# Recognition of a DUF1971 domain by a helical minibinder

Target, a DUF1971 domain-containing protein from Pseudomonadota: MSSPQPPDRFYKATPVFDEHTLPDKLRNAHQTKAGTWGVIRVLEGRLRYVIEETQAETVLTPEHPGLVLPGQLHHVEPLGAMRMQVEFYDHPPALDDEA

Starting binder, 64 residues: QRPLTAEQLARFFARYFAFLRYLERSYRDRFPSPEAFRRFMRQVTRVAARQMREALRKFLAARQ

This is the structural model for those sequences.
Amino acid sequence: MSSPQPPDRFYKATPVFDEHTLPDKLRNAHQTKAGTWGVIRVLEGRLRYVIEETQAETVLTPEHPGLVLPGQLHHVEPLGAMRMQVEFYDHPPALDDEA
Amino acid sequence: QRPLTAEQLARFFARYFAFLRYLERSYRDRFPSPEAFRRFMRQVTRVAARQMREALRKFLAARQ
Repeated sequence: MSSPQPPDRFYKATPVFDEHTLPDKLRNAHQTKAGTWGVIRVLEGRLRYVIEETQAETVLTPEHPGLVLPGQLHHVEPLGAMRMQVEFYDHPPALDDEA
Repeated sequence: QRPLTAEQLARFFARYFAFLRYLERSYRDRFPSPEAFRRFMRQVTRVAARQMREALRKFLAARQ
């Protein structure tokens, strides 16, 4: 039977980046590892979050984080001065959950 | 860059809905209480809805 662990804890987080230190990988189309989601946190300022499949743009702020689904190609672009961090979450392997 | 089609938008939405259903089935028992899980789901759904709304906006803009 499942263990009642608090699944809101990330297992890994990036360093805090600003508009100068944001790595090129994050500025260009990329995706998380299989079975991993990301949460894009903006600590200060604004960040443009682009999902490649739709080219839709969402402006992220400290009040509005971004959700990254496993395998979803995306990138981010600073909208001026900002600070941000990505949290990575595992989920338990779902029985019979196949893509 | 090609305009977003209705089929692409529908598949995009379906991914979010499938994901939310997956959380409901697989994550509910991972929280210390039903209220903690509902709070988590509200936050995730709000973020997902915003992202889906922006895709809809992109689709509609291409239809001008």

The binder laid two helices across a surface of strands and loops. The first helix met the target's Ile51, Glu53 and Thr54, then Gln72, Leu69 and Trp37, and reached as far as Pro7 and Pro92. The second ran over the target's Leu67 and Tyr49 and along the stretch from Thr54 to Val59. All structures and outcomes described here were computed, and none was measured in an assay.

Each candidate was made from the working design, the best up to that point, and compared with it. Mutations always refer to the binder.

## The phenylalanines of the first helix

Phe19Leu changed a residue that rested against the target's Trp37 and Leu69. In the prediction, this variant's engagement with the target faded sharply, and the starting design was kept. No reliable bound arrangement emerged. Leucine is hydrophobic but lacks a broad, flat face, which suggests that this patch needed the size or shape of the ring.

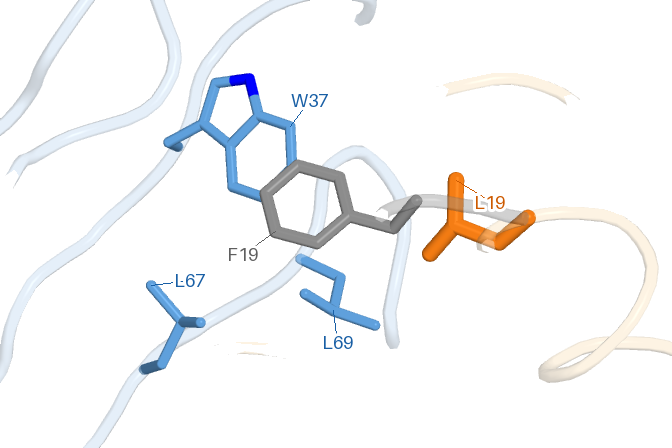
Phe19Leu beside the target's Trp37, Leu67 and Leu69, with the old side chain in gray, the new one in orange and target residues in blue. These views use one predicted model apiece and draw its polar contacts as dashes; the text follows the consensus of the predictions, so the two can differ.

Phe12Leu made the same exchange at a ring lying on the target's Ile51, Glu53 and Thr54. Given this mutation, the model expected greatly diminished binding, and it was dropped. The binder again could not be placed with confidence. A ring can cover the carbon portions of several side chains at once, even polar ones, and leucine probably covered too little.

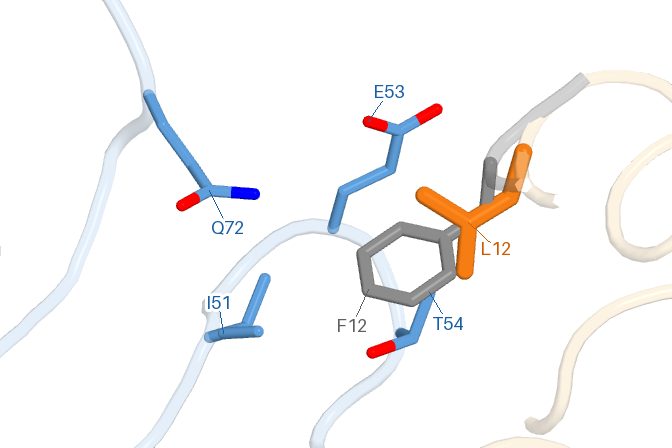
Phe12Leu with the target's Ile51, Glu53, Thr54 and Gln72.

## The second helix and the amino terminus

The next candidate was Val44Thr/Gln51Leu. The binder's Val44 had no persistent partner, whereas its Gln51 lay against the target's Tyr49 and Leu67 and hydrogen-bonded to the Leu67 backbone. The predicted call was a severe reduction in binding, and neither mutation was kept. The complex had no well-defined geometry. Leucine cannot make the amide's hydrogen bond, a plausible cause, although threonine may also have weakened the helix.

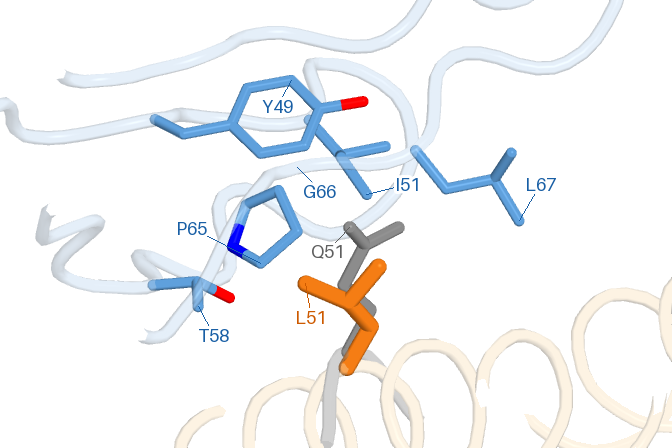
Gln51Leu, laid onto the earlier design's pose, near the target's Tyr49, Ile51 and Leu67.

Gln1Ser/Lys58Thr altered two neighbors of the target's Gln55, which Gln1 grazed and Lys58 leaned on. Together the mutations disfavored predicted binding and were set aside. The new serine made no lasting contact, the threonine only brushed the target's Glu57, and the binder's Gln51 left the target's Tyr49. Weaker packing around Gln55 may have mattered, but the two effects could not be separated.

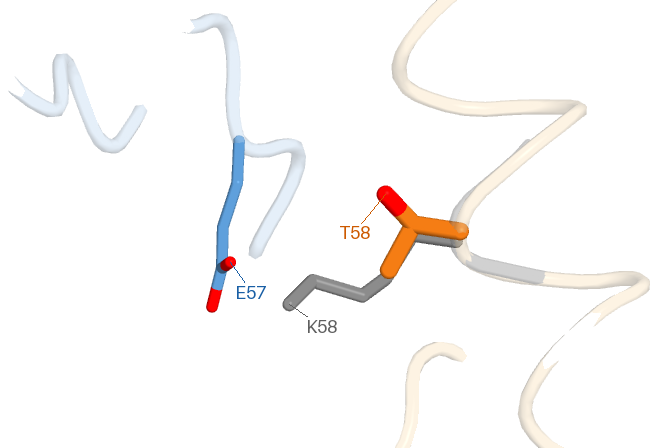
Lys58Thr near the target's Glu57, with the old binder laid onto the new pose.

Ser26Glu/Gln51Glu/Glu54Lys changed the charge at three binder positions. Ser26 had no regular contact, Gln51 held the backbone of the target's Leu67, and Glu54 lay on the target's Glu57 and Thr58. The combination was likely a major setback and went no further. The model found no convincing placement for it. Glutamate, unlike glutamine, normally cannot donate a side-chain hydrogen bond, which might explain part of the loss, though any of the three could have contributed.

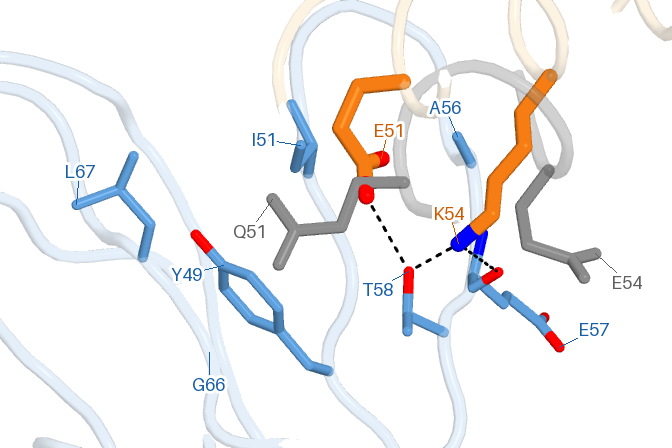
Gln51Glu and Glu54Lys among the target's Tyr49, Glu57, Thr58 and Leu67.

Glu54Leu changed only the residue lying on the target's Glu57 and Thr58. The variant's predicted affinity decreased steeply, and the glutamate stayed. With no dependable structure to inspect, the cause was uncertain, but a branched hydrocarbon may be a poor match for this polar stretch of strand.

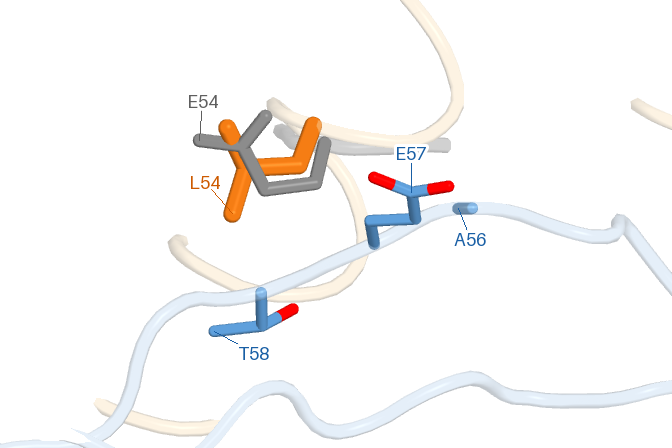
Glu54Leu opposite the target's Ala56, Glu57 and Thr58.

Arg50Met replaced a side chain that touched the target's Thr58 and His64 and hydrogen-bonded to the backbone of Val59. Modelled engagement weakened, so arginine was retained. Methionine kept only the His64 contact, and the binder's Glu54 also lost touch with the target's Thr58. Methionine mimics the aliphatic stem of arginine without its donor groups, so the polar tip had probably helped to fasten the helix here.

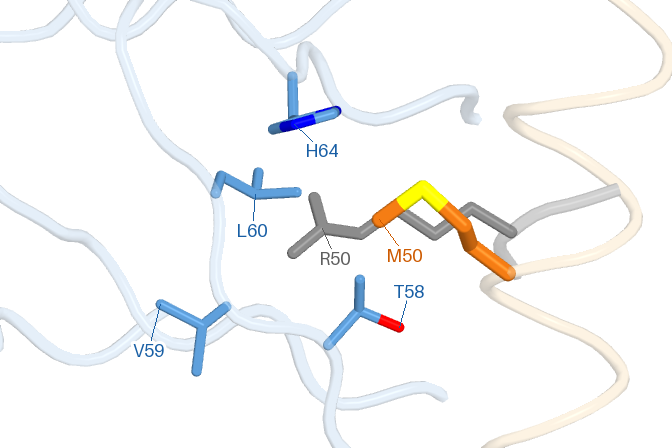
Arg50Met with the target's Thr58, Val59, Leu60 and His64.

Leu4Met/Gln8Leu/Glu54Arg involved the binder's Leu4, which sat on the target's Thr54, its Gln8, which skimmed Glu53, and its Glu54, on Glu57 and Thr58. The model expected far poorer binding, and the starting design remained in place. No trustworthy complex was obtained. A positive residue might seem suited to the neighborhood of the target's Glu57, yet neither candidate carrying one there had fared well, although both carried other mutations too.

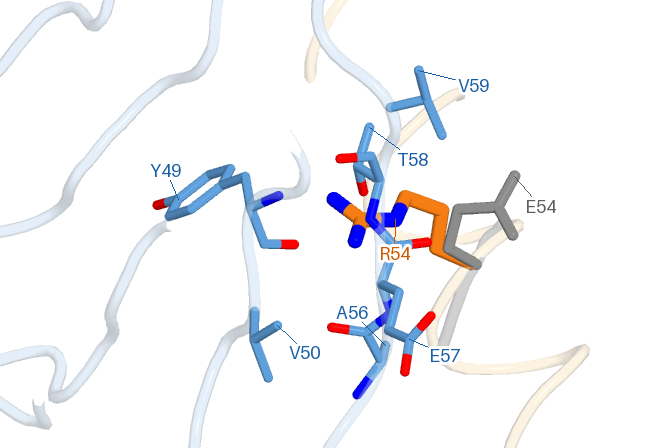
Glu54Arg, laid onto the earlier design's pose, near the target's Ala56, Glu57 and Thr58.

## The surface from Leu69 to Pro92

Tyr16Gln/Phe31Tyr/Phe40Met exchanged three aromatic residues. Tyr16 lay on the target's Leu69 and hydrogen-bonded to Gln72, Phe31 grazed the target's Pro4 and Gln5, and Phe40 had no consistent partner. The prediction was a large enhancement of binding, and this candidate became the working design.

The binder shifted on the target. Gln16 only brushed Leu69 and Gln72, and Tyr31 lightly touched Pro92, while Met40 settled against that proline. The binder's Phe19 gained the target's Pro70, its Gln43 bonded to the backbone of Leu95, and its Gln51 traded Tyr49 for Ile51. Its Phe12 left the target's Ile51, and its Arg50 left His64. The benefit probably came from this reseating as a whole and could not be assigned to one mutation.

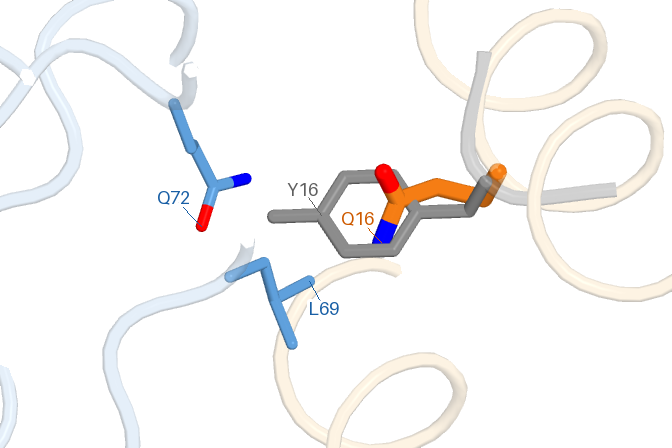
Tyr16Gln beside the target's Leu69 and Gln72, with the old binder laid onto the new pose.

Phe19Val/Arg30Tyr changed the ring now spanning the target's Trp37, Leu69 and Pro70, along with a loop arginine that had no stable contact. The pair strongly disfavored computed binding and was discarded. Val19 still reached Trp37 and Leu69 but lost Pro70. Tyr30 met the target's Pro7 and His91, and other contacts rearranged, with more gained than lost. Since leucine alone had also fared badly at binder position 19, loss of the ring was the likelier cause.

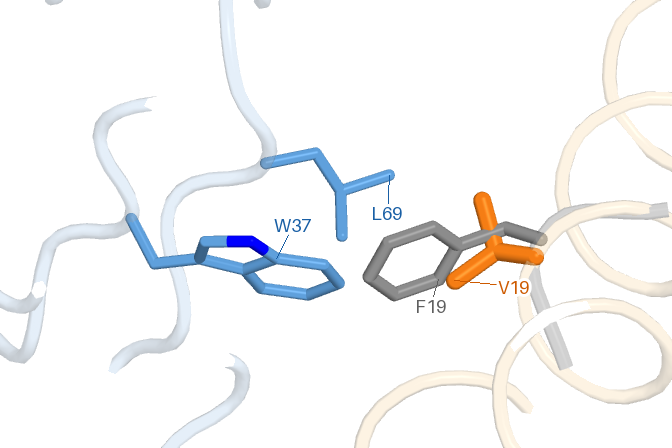
Phe19Val against the target's Trp37 and Leu69, with the old binder laid onto the new pose.

Met40Leu/Val47Phe altered the binder's contacts with the target's Pro92 and Leu67, respectively. It was likely a substantial step backward and was not adopted. Leu40 stayed on Pro92, Phe47 spread over Tyr49, Gly66 and Leu67, and the binder's Leu23 also reached Pro92. However, the binder's Gln51 lost a hydrogen bond to the target's Gln72, and its Glu54 left Ala56. The larger ring may have propped the helix away from these partners, though the leucine could have shared the blame.

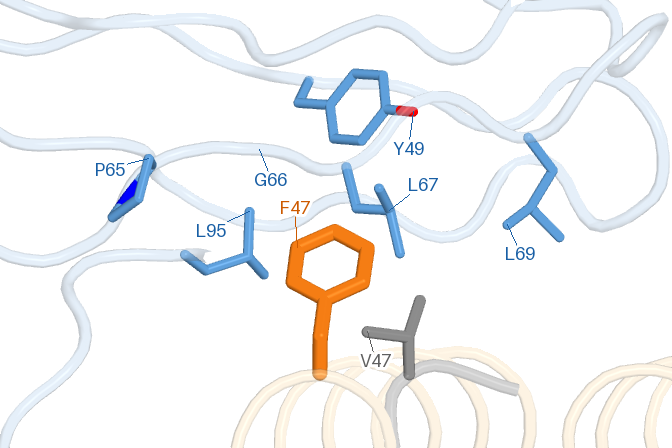
Val47Phe among the target's Tyr49, Gly66, Leu67 and Leu69.

## The Glu53 loop and the ends of the interface

Gln1Glu placed a charge on the terminal residue that lightly touched the target's Gln55. Predicted affinity was essentially maintained, and the working design was left as it was. The glutamate found no steady partner, suggesting that the original contact had contributed little.

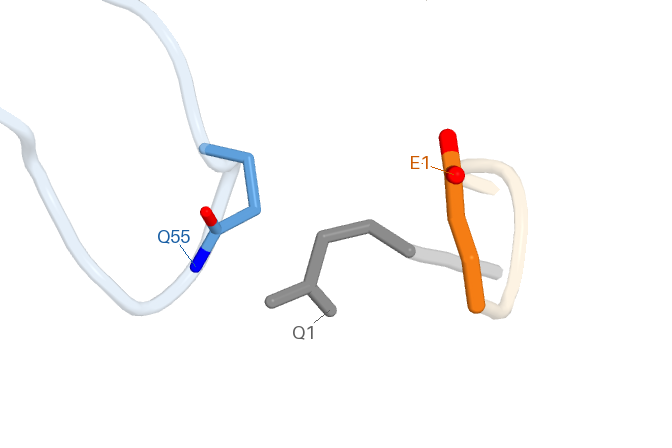
Gln1Glu near the target's Gln55.

Phe12Gln/Arg15Ala replaced both the ring on the target's Glu53 and Thr54 and the arginine that formed a salt bridge with Glu53. Engagement fell away markedly in the model, and both mutations were rejected. The binder had no credible position on the target. Losing nonpolar cover and a charge pair together probably released this loop, and the earlier Phe12Leu result suggested that losing the ring could have been enough.

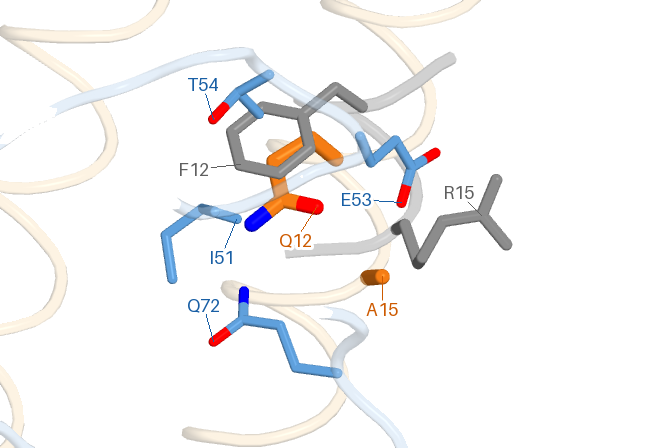
Phe12Gln and Arg15Ala with the target's Ile51, Glu53, Thr54 and Gln72.

Tyr27Phe removed the hydroxyl from a ring resting on the target's Pro92. Given this mutation, the expected binding was much weaker, and tyrosine was kept. Phenylalanine still lay on Pro92, so the contacts did not explain the result. It pointed to some role for the hydroxyl itself.

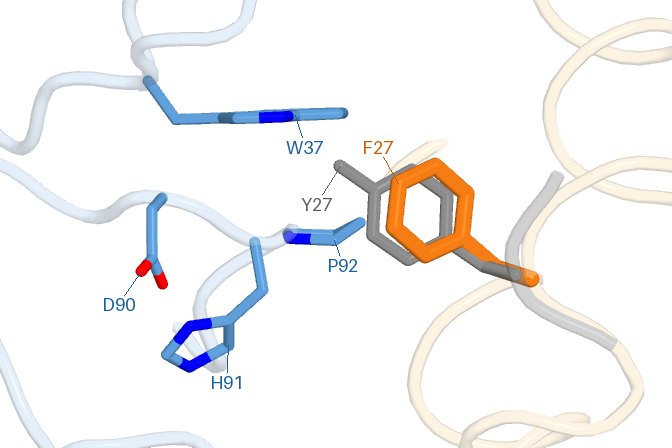
Tyr27Phe near the target's Trp37, Asp90, His91 and Pro92.

Arg15Lys/Ala48Ile changed the salt-bridge partner of the target's Glu53 and a second-helix alanine with no regular target contact. The predicted call was enhanced binding, and both mutations entered the working design. Lys15 preserved the salt bridge, while Ile48 reached the target's Leu69. Added hydrophobic packing on a residue already touched by the binder's Phe19 was a reasonable explanation, although neither mutation was tried alone.

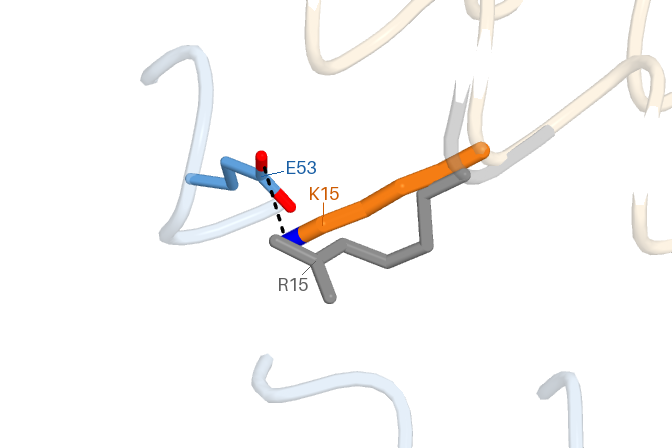
Arg15Lys facing the target's Glu53.

## Positions along the second helix

Lys58Val replaced a lysine that lay on the target's Gln55 and now formed a salt bridge with Glu57. Its influence on predicted binding was roughly neutral, and it was not carried forward. Valine rested on the target's Ala56 instead. The salt bridge may have been worth little, or the new packing may have offset its loss.

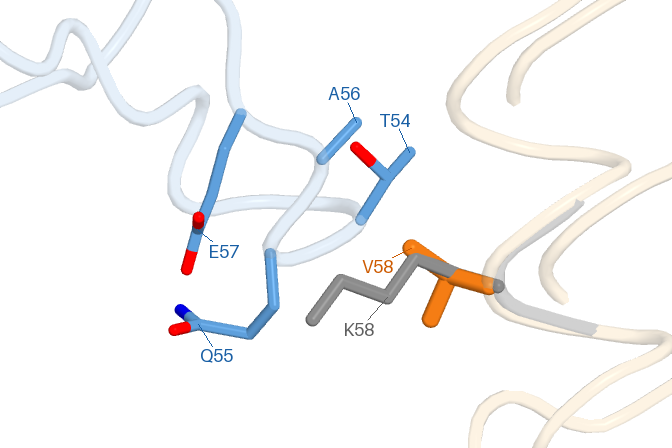
Lys58Val beside the target's Thr54, Gln55, Ala56 and Glu57.

Gln1Ala/Glu54Gln/Lys58Met changed the binder's glancing terminal contact with the target's Gln55, its glutamate on Ala56, and its lysine on Gln55 and Glu57. The combination was likely a wash, and the working design stood. Ala1 had no lasting partner, and Met58 lay on Gln55 and Ala56. Gln54 kept Ala56 and hydrogen-bonded to the target's Thr58 and Glu57 backbone, while the binder's Arg50 lost Thr58. Gains and losses perhaps cancelled. In this background binder position 54 needed no negative charge, and a polar side chain of similar shape seemed to suffice.

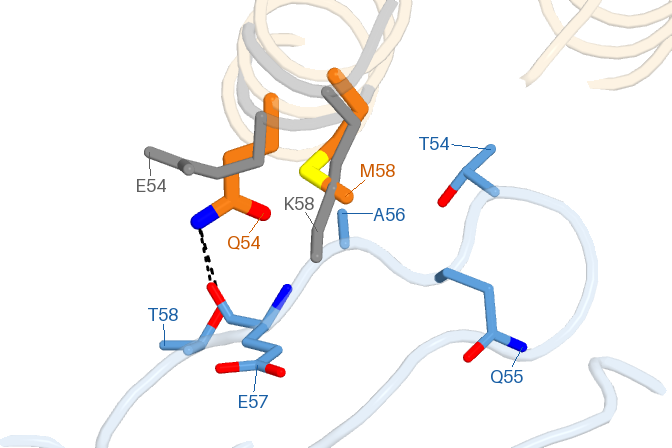
Lys58Met and Glu54Gln along the target's Gln55, Ala56, Glu57 and Thr58.

Met41Arg changed a residue with no persistent target contact. The variant's computed affinity increased, and the mutation was adopted. Arginine made no steady contact either, but the binder's Tyr27 gained a hydrogen bond to the target's Trp37 and packing against His91. The effect was presumably indirect, by a route the contacts did not reveal. The new bond offered a possible reason for the earlier sensitivity to Tyr27Phe.

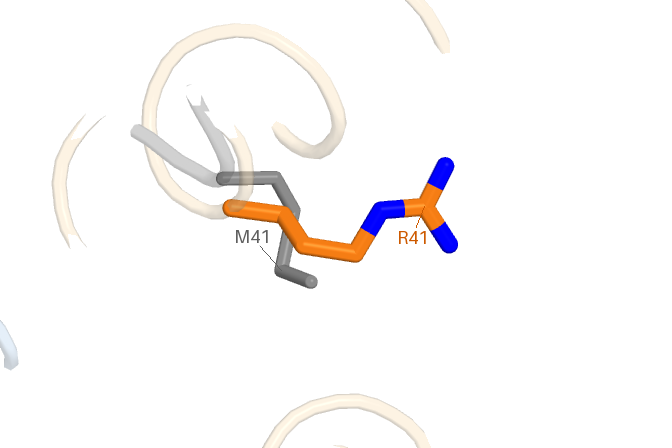
Met41Arg, with no target residue close enough to be drawn.

## What the target asks of a binder

The best design overall carried Arg15Lys/Tyr16Gln/Phe31Tyr/Phe40Met/Met41Arg/Ala48Ile. Its interface was modelled with confidence, and its predicted binding was far better than that of the starting design.

Final binder: QRPLTAEQLARFFAKQFAFLRYLERSYRDRYPSPEAFRRMRRQVTRVIARQMREALRKFLAARQ

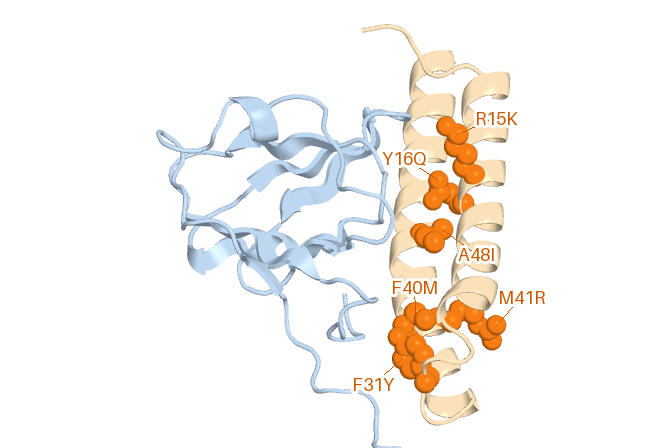
The final complex, with the target in pale blue, the binder in pale orange and side chains that differ from the start as orange spheres.

The predictions favored three aromatic anchors on the binder: Phe12 over the target's Glu53 and Thr54, Phe19 over Trp37, Leu69 and Pro70, and Tyr27, with its hydroxyl, between Trp37, His91 and Pro92. Aliphatic side chains filled in around them, with the binder's Leu23 and Val44 on Trp37, Met40 on Pro92, Val47 on Leu67 and Ile48 on Leu69, though none of these was tested singly.

The favored polar residues on the binder were a positive side chain at 15 for the target's Glu53, arginine at 50 beside Thr58, and glutamines at 43 and 51 for hydrogen bonds to the Leu95 backbone and Gln72. Binder position 54 suited glutamate or glutamine, and arginine was preferred to methionine at 41, away from the target. Positions 1 and 58 were more permissive, although serine and threonine there together lowered predicted binding.

The predictions argued against shrinking the aromatic anchors, removing the Tyr27 hydroxyl, or making binder position 50 or 54 nonpolar. On the less certain evidence of combined mutations, they also disfavored a bulky ring at 47, loss of the amide at 51 and a positive charge at 54.